Substitutions in a minibinder against a DUF1033 family protein

The target is a DUF1033 family protein from Bacillota.

Target sequence: MAKWNVYLTKGEYEPWWFFEEWETSIQADYSFSEKEQALAKYQELAEELLRNYPNHQTKKDCILAAWNEEEIEYCEDCEDDIQTFHGLILFLDGEVYQPTPEEKETIFKTVLTFA

Starting binder sequence: SKEMKRIIMKILKLLAKKYGVDEDFLKNKGYEFMKYFEENPGEIPEDLTPDEKEALALYLEAMIIYKKLKKLGINQ

This is the structural model for those sequences.
């Protein structure tokens, strides 16, 4: 049985790096057994991020980063400001989902336009 | 680049933890090596102490890891 996860993340790195312990950045995990429900949630959250944040970038077709330049935190060890990134990730069975060419032109078109 | 600097420093921090190297030392050497290679393309620093040679090796490993991660980030 397939396991779909839609992750919302928040942290100092864009969501596509997957550094060790990246799971600590997960703010929400929406789990589904059916693809259509996962895609609907993903699209809902993607539209919300695109509406709420002026800066966006997409990698690996299904990973969206969104940020506001004013959302920064001072890092004493770095002596510099650290940008906060909000992320959206779609997983199928523990791996980043790879859309088909048709899905890229239909379901994921809005997200991919910002790539 | 700004991305490369930020990601390399994260990788160096992880490598410092993995190999038990002082994080501040490796961080400072990382910035020094970045500047050196920008100003001296294709050249290797000379007259390094043993600790600095270890730091250089870790810096070069971090560059390899960064390039691998960047290639994987293009996959769909």
């Amino acid at each position: 049985m397939a396991k779909w996860n839609v992750y919302l993340t928040k942290g100092e790195y864009e969501p596509w790096w997957f550094f060790e312990e990246w799971e600590t950045s997960i703010q929400a995990d929406y789990s589904f057994s059916e693809k259509e429900q996962a895609l609907a949630k993903y699209q809902e959250l993607a539209e919300e991020l695109l509406r709420n944040y002026p800066n966006h970038q997409t990698k690996k077709d299904c990973i969206l980063a969104a940020w506001n330049e004013e959302e920064i935190e001072y890092c004493e060890d770095c002596e510099d400001d650290i940008q906060t990134f909000h992320g959206l990730i779609l997983f199928l069975d523990g791996e980043v989902y790879q859309p088909t060419p048709e899905e890229k032109e239909t379901i994921f078109k809005t997200v991919l336009t910002f790539a | 680049s700004k991305e490369m600097k930020r990601i390399i420093m994260k990788i160096l921090k992880l490598l410092a933890k993995k190999y038990g190297v002082d994080e501040d030392f490796l961080k400072n050497k990382g910035y020094e090596f970045m500047k050196y290679f920008e100003e001296n393309p294709g050249e290797i620093p000379e007259d390094l102490t043993p600790d600095e040679k270890e730091a250089l090796a870790l810096y070069l490993e971090a560059m390899i890891i960064y390039k691998k991660l960047k290639k994987l980030g293009i996959n769909q």

All structures and binding effects described here are computed predictions rather than measurements.

The first trial makes K27P in the binder's second helix and L72Y in its third. K27 grazes the target's D77, and L72 its K60. The variant's interface is predicted to bind about as well as the starting design's. The pose shifts, P27 makes no lasting contact, and the backbone of Y72 hydrogen bonds to target K60. The starting design remains the template, the best design so far, on which each trial builds.

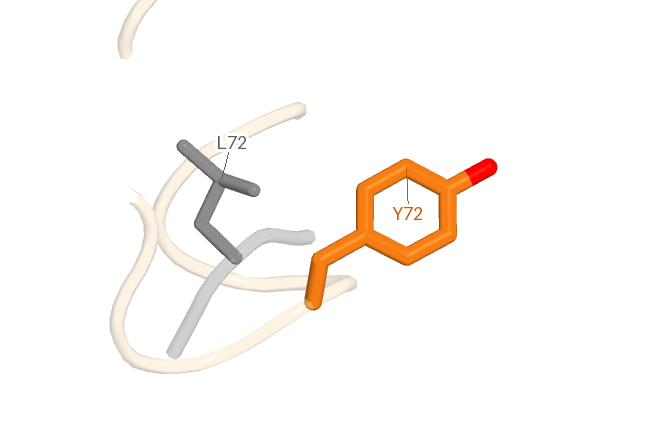
L72Y, with the old side chain gray and the new one orange; target residues, blue in these close-ups, are too distant to appear here. Dashes in these pictures mark polar contacts in a single prediction; the text goes by what most predictions agree on, which may be fewer bonds.

Next come K10S and Q76V. K10, in the first helix, lies against the target's Y13 and F19, while Q76, at the end of the tail, brushes its K60 and D61. The modelled interaction loses strength against the template, and no reliable pose emerges. Serine may be too short to cover aromatic rings as lysine's long carbon chain does, though Q76V could also contribute.

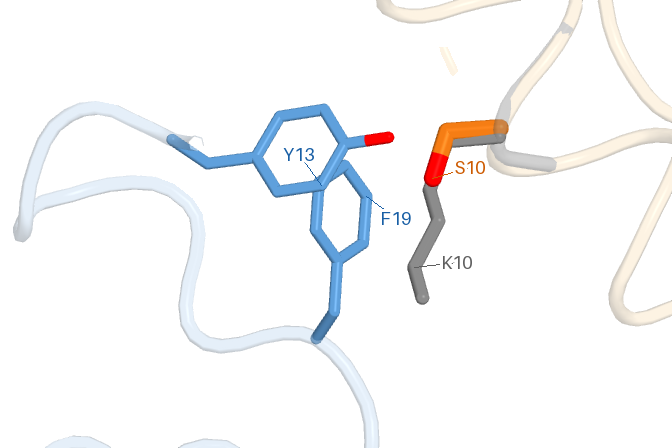
K10S laid onto the template's pose, with target Y13 and F19.

R6I and G73Y replace an arginine salt-bridged to the target's E14 and a third-helix glycine just reaching its K59 and K60. Predicted recognition of the target is much poorer than in the template. The variant cannot be placed with confidence. Isoleucine cannot form the salt bridge and tyrosine adds considerable bulk, so either could be responsible.

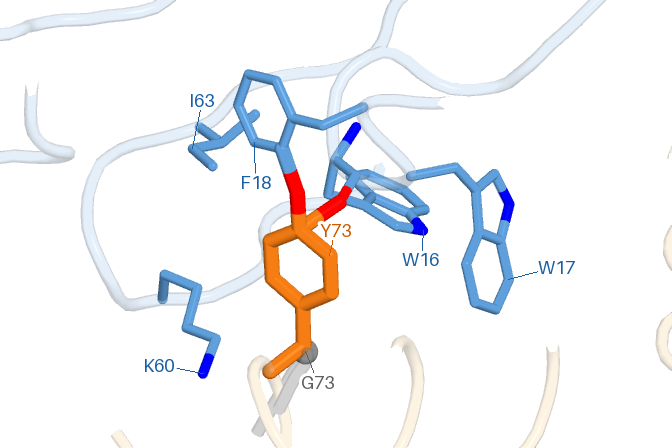
G73Y, with target W16, W17, F18, K60 and I63.

The following trial pairs G73N, at that same glycine, with N75H, at a tail residue lightly touching target K60. This binder is predicted to be tighter than the template. N73 rests against the target's W16, while H75 finds no lasting partner. The new packing is the likelier source of the gain, although the substitutions are not tested separately. Both are carried forward.

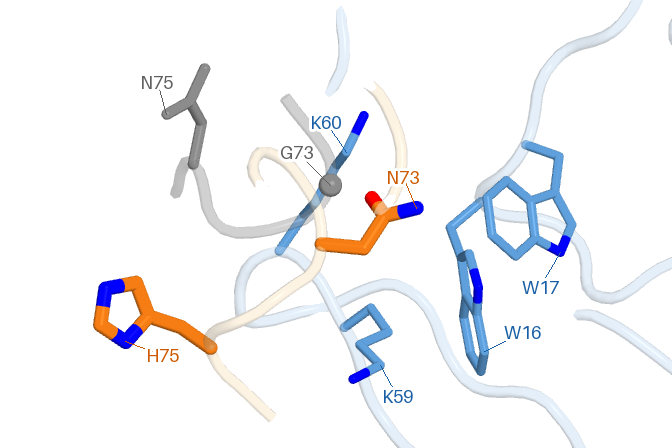
G73N and N75H, with target W16, W17, K59 and K60.

I74F and H75N alter neighboring tail residues, neither in steady contact with the target. The variant is expected to outperform the template by a wide margin. F74 only skims target K60, but the restored N75 lies against the target's K59 and hydrogen bonds to the backbone of its T58, K60 and D61. N73 gains a backbone-to-backbone bond with target K60, and the backbone of Q76 bonds to target D61 as its packing on K59 is lost.

The starting design had N75 without these bonds, so N73 and F74 may help position the tail to make them. This variant becomes the template.

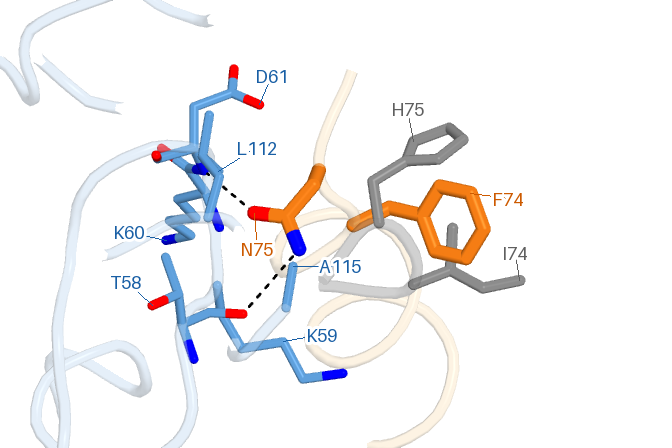
H75N and I74F, with target T58, K59, K60, D61, L112 and A115.

E43I changes a loop residue with no regular target contact, and N73G removes the side chain resting on target W16 and K59. The interface is predicted to bind much worse. Neither new residue holds on to the target, the pose shifts, and N75 loses its hydrogen bonds to the target backbone. This suggests that N73 steadies the tail, though an indirect effect of E43I remains possible.

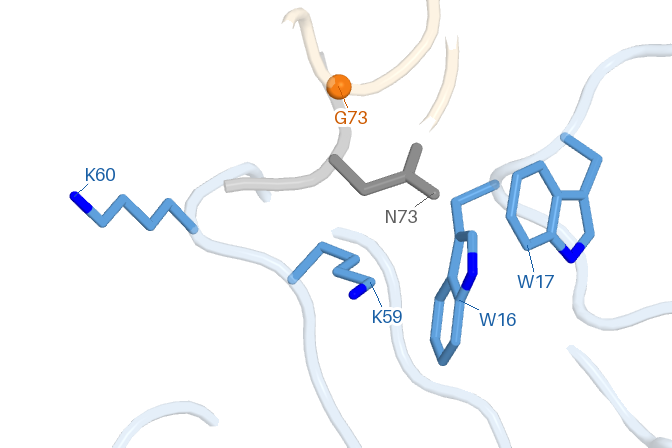
N73G, with target W16, W17, K59 and K60.

E3V comes with N73A, another change to that asparagine. In the first helix, E3 leans on the target's W17 and sits near its like-charged E14. The computed interaction loses a great deal of strength, and the pose is uncertain. Any relief of charge repulsion is apparently outweighed, perhaps by lost packing at either position.

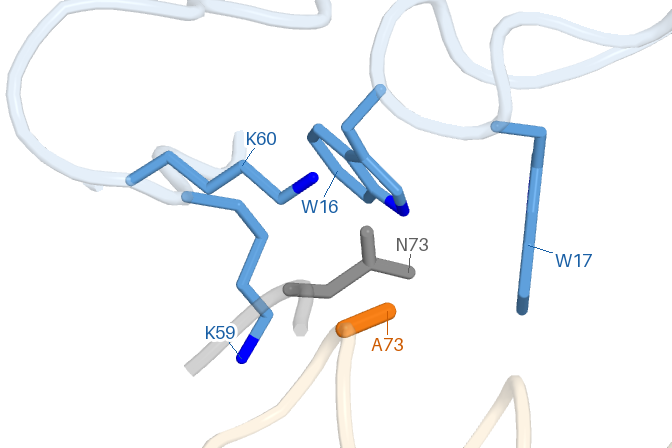
N73A, with target W16, W17, K59 and K60.

L14H and L72Y replace a first-helix leucine lying on target F19 and the leucine grazing target K60. Modelled recognition is far poorer than in the template. H14 merely brushes the target's E20. Y72 packs against and hydrogen bonds to target K60, but N73 loses its grip on target K59 and K60, and N75 its bond to target T58. Although L72Y was tolerated alongside K27P, the tail now has bonds to disturb, so either substitution may be costly.

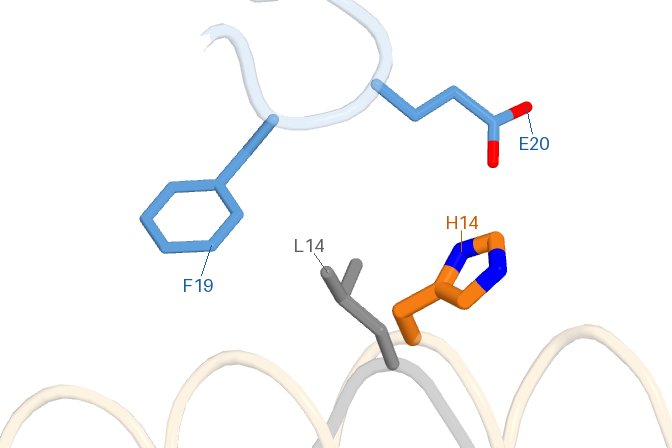
L14H, with target F19 and E20.

I11Y changes a first-helix residue at the edge of target F19, and N75E changes the asparagine bonded to the target backbone. The binder is predicted to be much looser than the template. Y11 settles against target F19, but E75 has no stable contact, and the backbone bonds from N73 and Q76 disappear. A likely reason is that glutamate is longer and lacks the amide that lets asparagine donate hydrogen bonds.

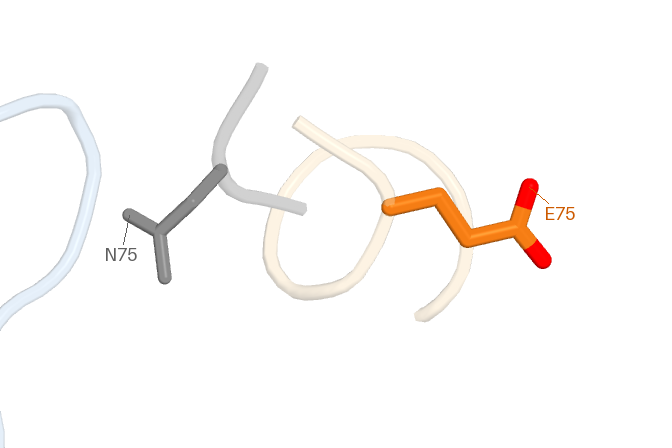
N75E, with the old binder laid onto the new pose and no target residue near enough to draw.

L69E and N73D put acids in the third helix, where L69 rests on target W17 and N73 on target W16 and K59. The template is expected to remain by far the better binder. E69 stays on target W17 and forms a salt bridge with its K60, while D73 forms one with its K59. However, N75 loses contact with target T58 and K59, and E3 leaves target W17. Exposed salt bridges seem a poor exchange for that fit.

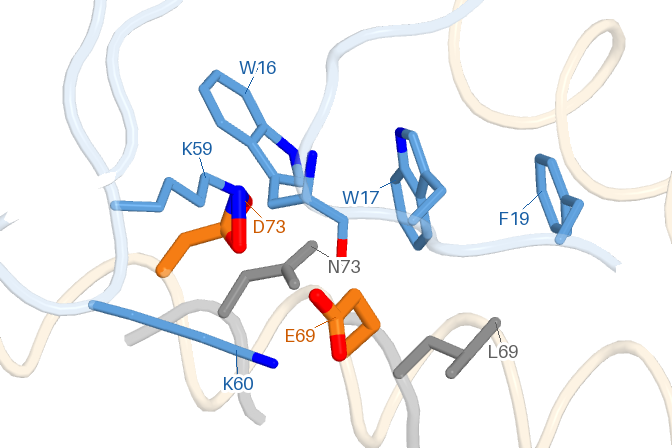
N73D and L69E, with target W16, W17, F19, K59 and K60.

L69H revisits the leucine on target W17, joined by Q76K, where the binder's backbone bonds to target D61. The predicted interface binds much worse, with no dependable pose. Lysine could in principle keep a backbone bond, so polar histidine in place of leucine is a plausible, though unproven, cause.

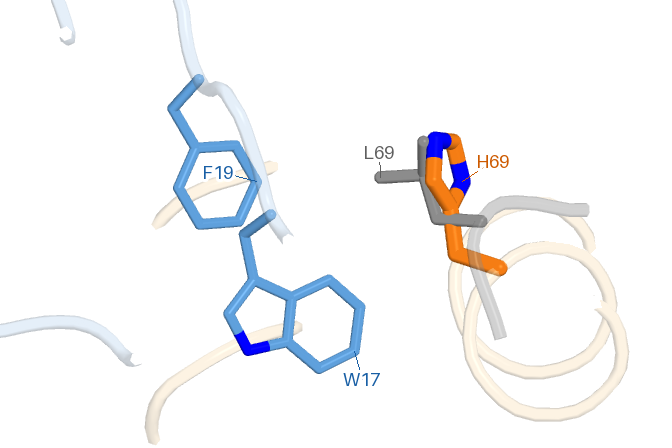
L69H, with target W17 and F19.

E3N and I7L both sit in the first helix. E3 touches target W17, and I7 nestles among target Y13, W17 and F19. The interaction is predicted to be far weaker than the template's, and its geometry is unresolved. Leucine is as hydrophobic as isoleucine but branches farther from the backbone, which may fit these rings poorly.

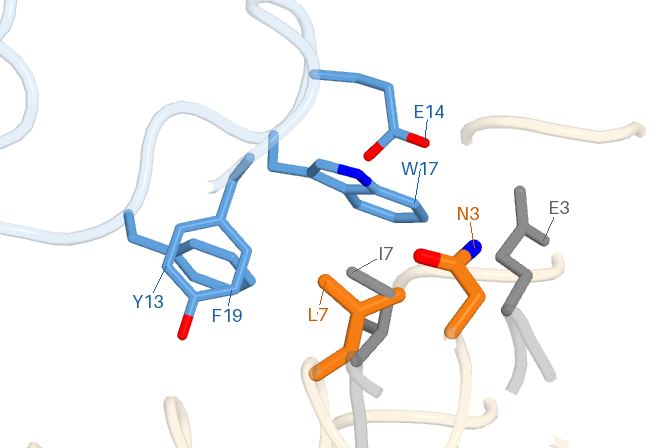
I7L and E3N, with target Y13, E14, W17 and F19.

I7L appears again at that aromatic cluster, now with Y36F, at a second-helix position without steady target contact. Computed recognition is much poorer, and again no convincing pose is found. The shared substitution strengthens the inference that shape matters at position 7, although it is never tested alone.

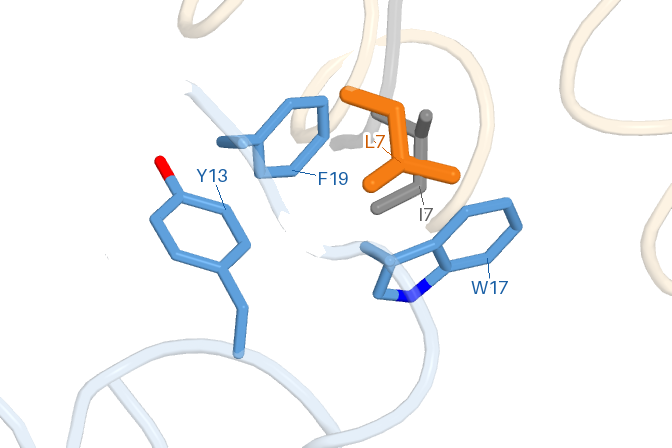
I7L, with target Y13, W17 and F19.

I11V and L72V shorten residues that only skim the target's F19 and K60, respectively. This binder is predicted to be far looser than the template. The valines keep those light contacts, and K27 gains a salt bridge with target D77. N73 now bonds to the backbone of target W16 but loses target K59 and K60, while N75 loses target T58. The valines' own contacts do not explain this rearrangement.

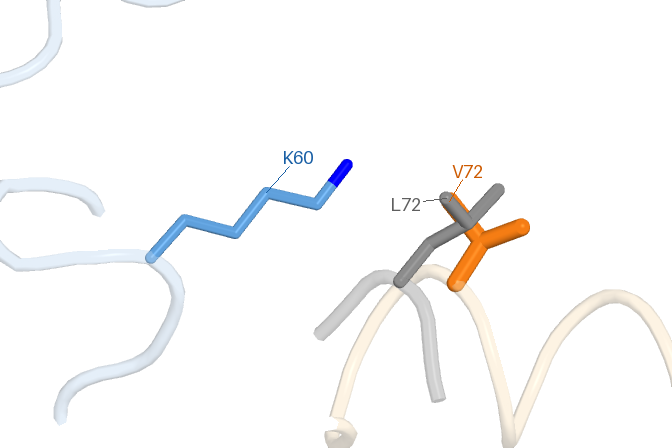
L72V, with target K60.

L14V and L69F replace the leucines on target F19 and W17, respectively. The template is expected to outperform this variant by a long way, and the binding mode is uncertain. Both positions stay hydrophobic, so the trouble may be size or shape, with valine too short or phenylalanine too bulky.

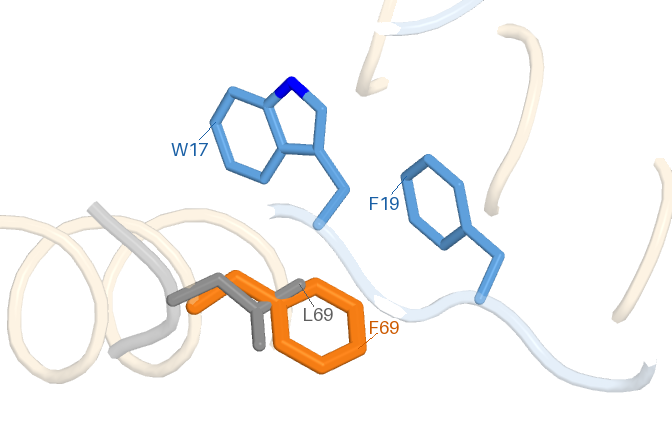
L69F, with target W17 and F19.

L72W and N75K change the leucine beside target K60 and the asparagine bonded to target T58, K60 and D61. The modelled interface binds much worse. W72 spreads across the target's W16, F18, K60, I63 and V96, and its backbone bonds to target K60. Yet K75 only brushes that lysine, and N73 and Q76 lose their backbone bonds. The added packing apparently cannot replace the tail's hydrogen bonds.

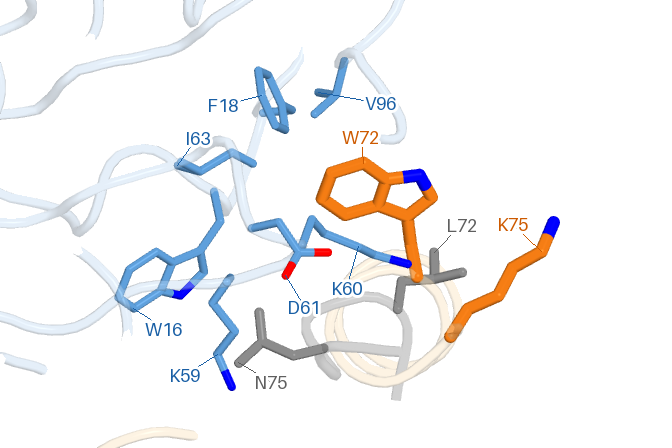
L72W and N75K, with target W16, F18, K59, K60, D61, I63 and V96.

I7T and N75S alter the isoleucine among the target's aromatic rings and the asparagine along its backbone. The predicted interaction loses much of its strength, leaving no trustworthy pose. Threonine offers less hydrophobic surface, and serine cannot reproduce an amide's bonding, so both may contribute.

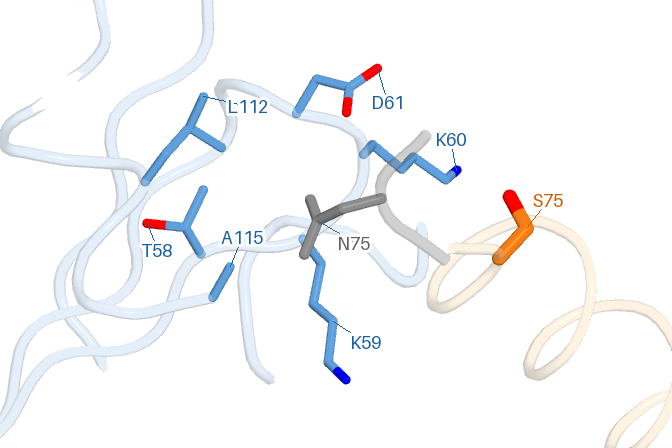
N75S laid onto the template's pose, with target T58, K59, K60, D61, L112 and A115.

K10Y and N73K replace the lysine on target Y13 and F19 and the asparagine on target W16 and K59. Recognition is predicted to be far poorer than in the template, with no clear placement of the binder. Tyrosine may crowd the target's rings, or the new lysine may be repelled by target K59 and K60.

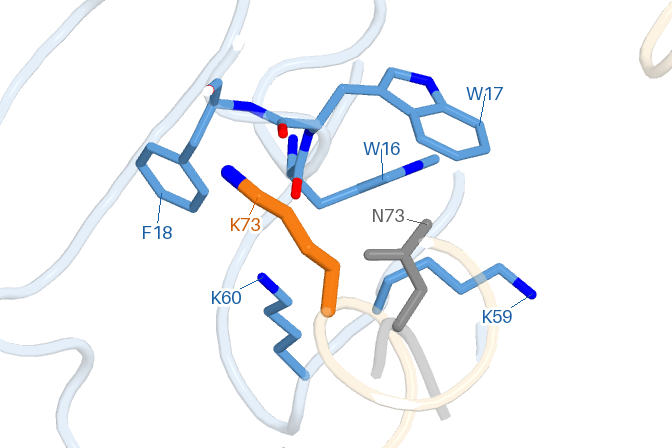
N73K laid onto the template's pose, with target W16, W17, F18, K59 and K60.

The best design overall comes from the fifth trial and differs from the start only by G73N and I74F. It has a confidently modelled interface and is predicted to bind far better than the starting design.

Final binder sequence: SKEMKRIIMKILKLLAKKYGVDEDFLKNKGYEFMKYFEENPGEIPEDLTPDEKEALALYLEAMIIYKKLKKLNFNQ

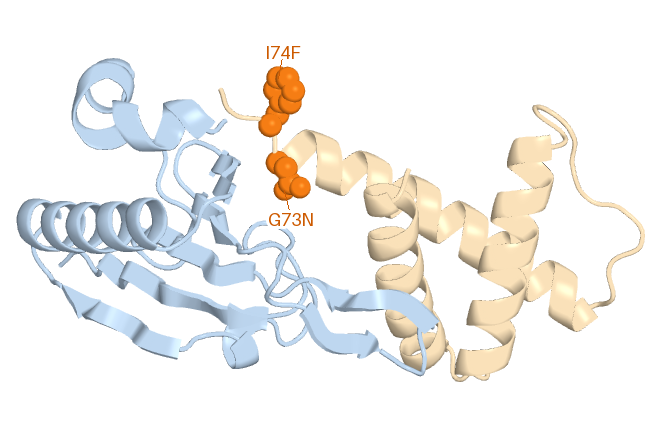
The final complex, with the target pale blue, the binder pale orange and the side chains that differ from the start as orange spheres.

The predictions favor a binder that covers the target's aromatic Y13, W17 and F19 with closely fitted side chains. On the binder, that means isoleucine at 7, leucines at 14 and 69, and the long chain of K10, with E3 and Y66 also resting on target W17. R6 supplies a positive partner for target E14.

They also favor a tail that follows the target's backbone from T58 to D61. This calls for small, neutral amides: N73 packs on target W16 and K59, and N75 makes side-chain hydrogen bonds, supported by backbone bonds from N73 and Q76. F74 belongs to this arrangement, though it has little contact of its own.

Since all substitutions come in pairs, individual effects remain inferences. Still, the predictions argue against charged or smaller residues at binder positions 73 and 75, against reshaping the side chains on the aromatic patch, and against adding packing or salt bridges at the expense of the tail's hydrogen bonds.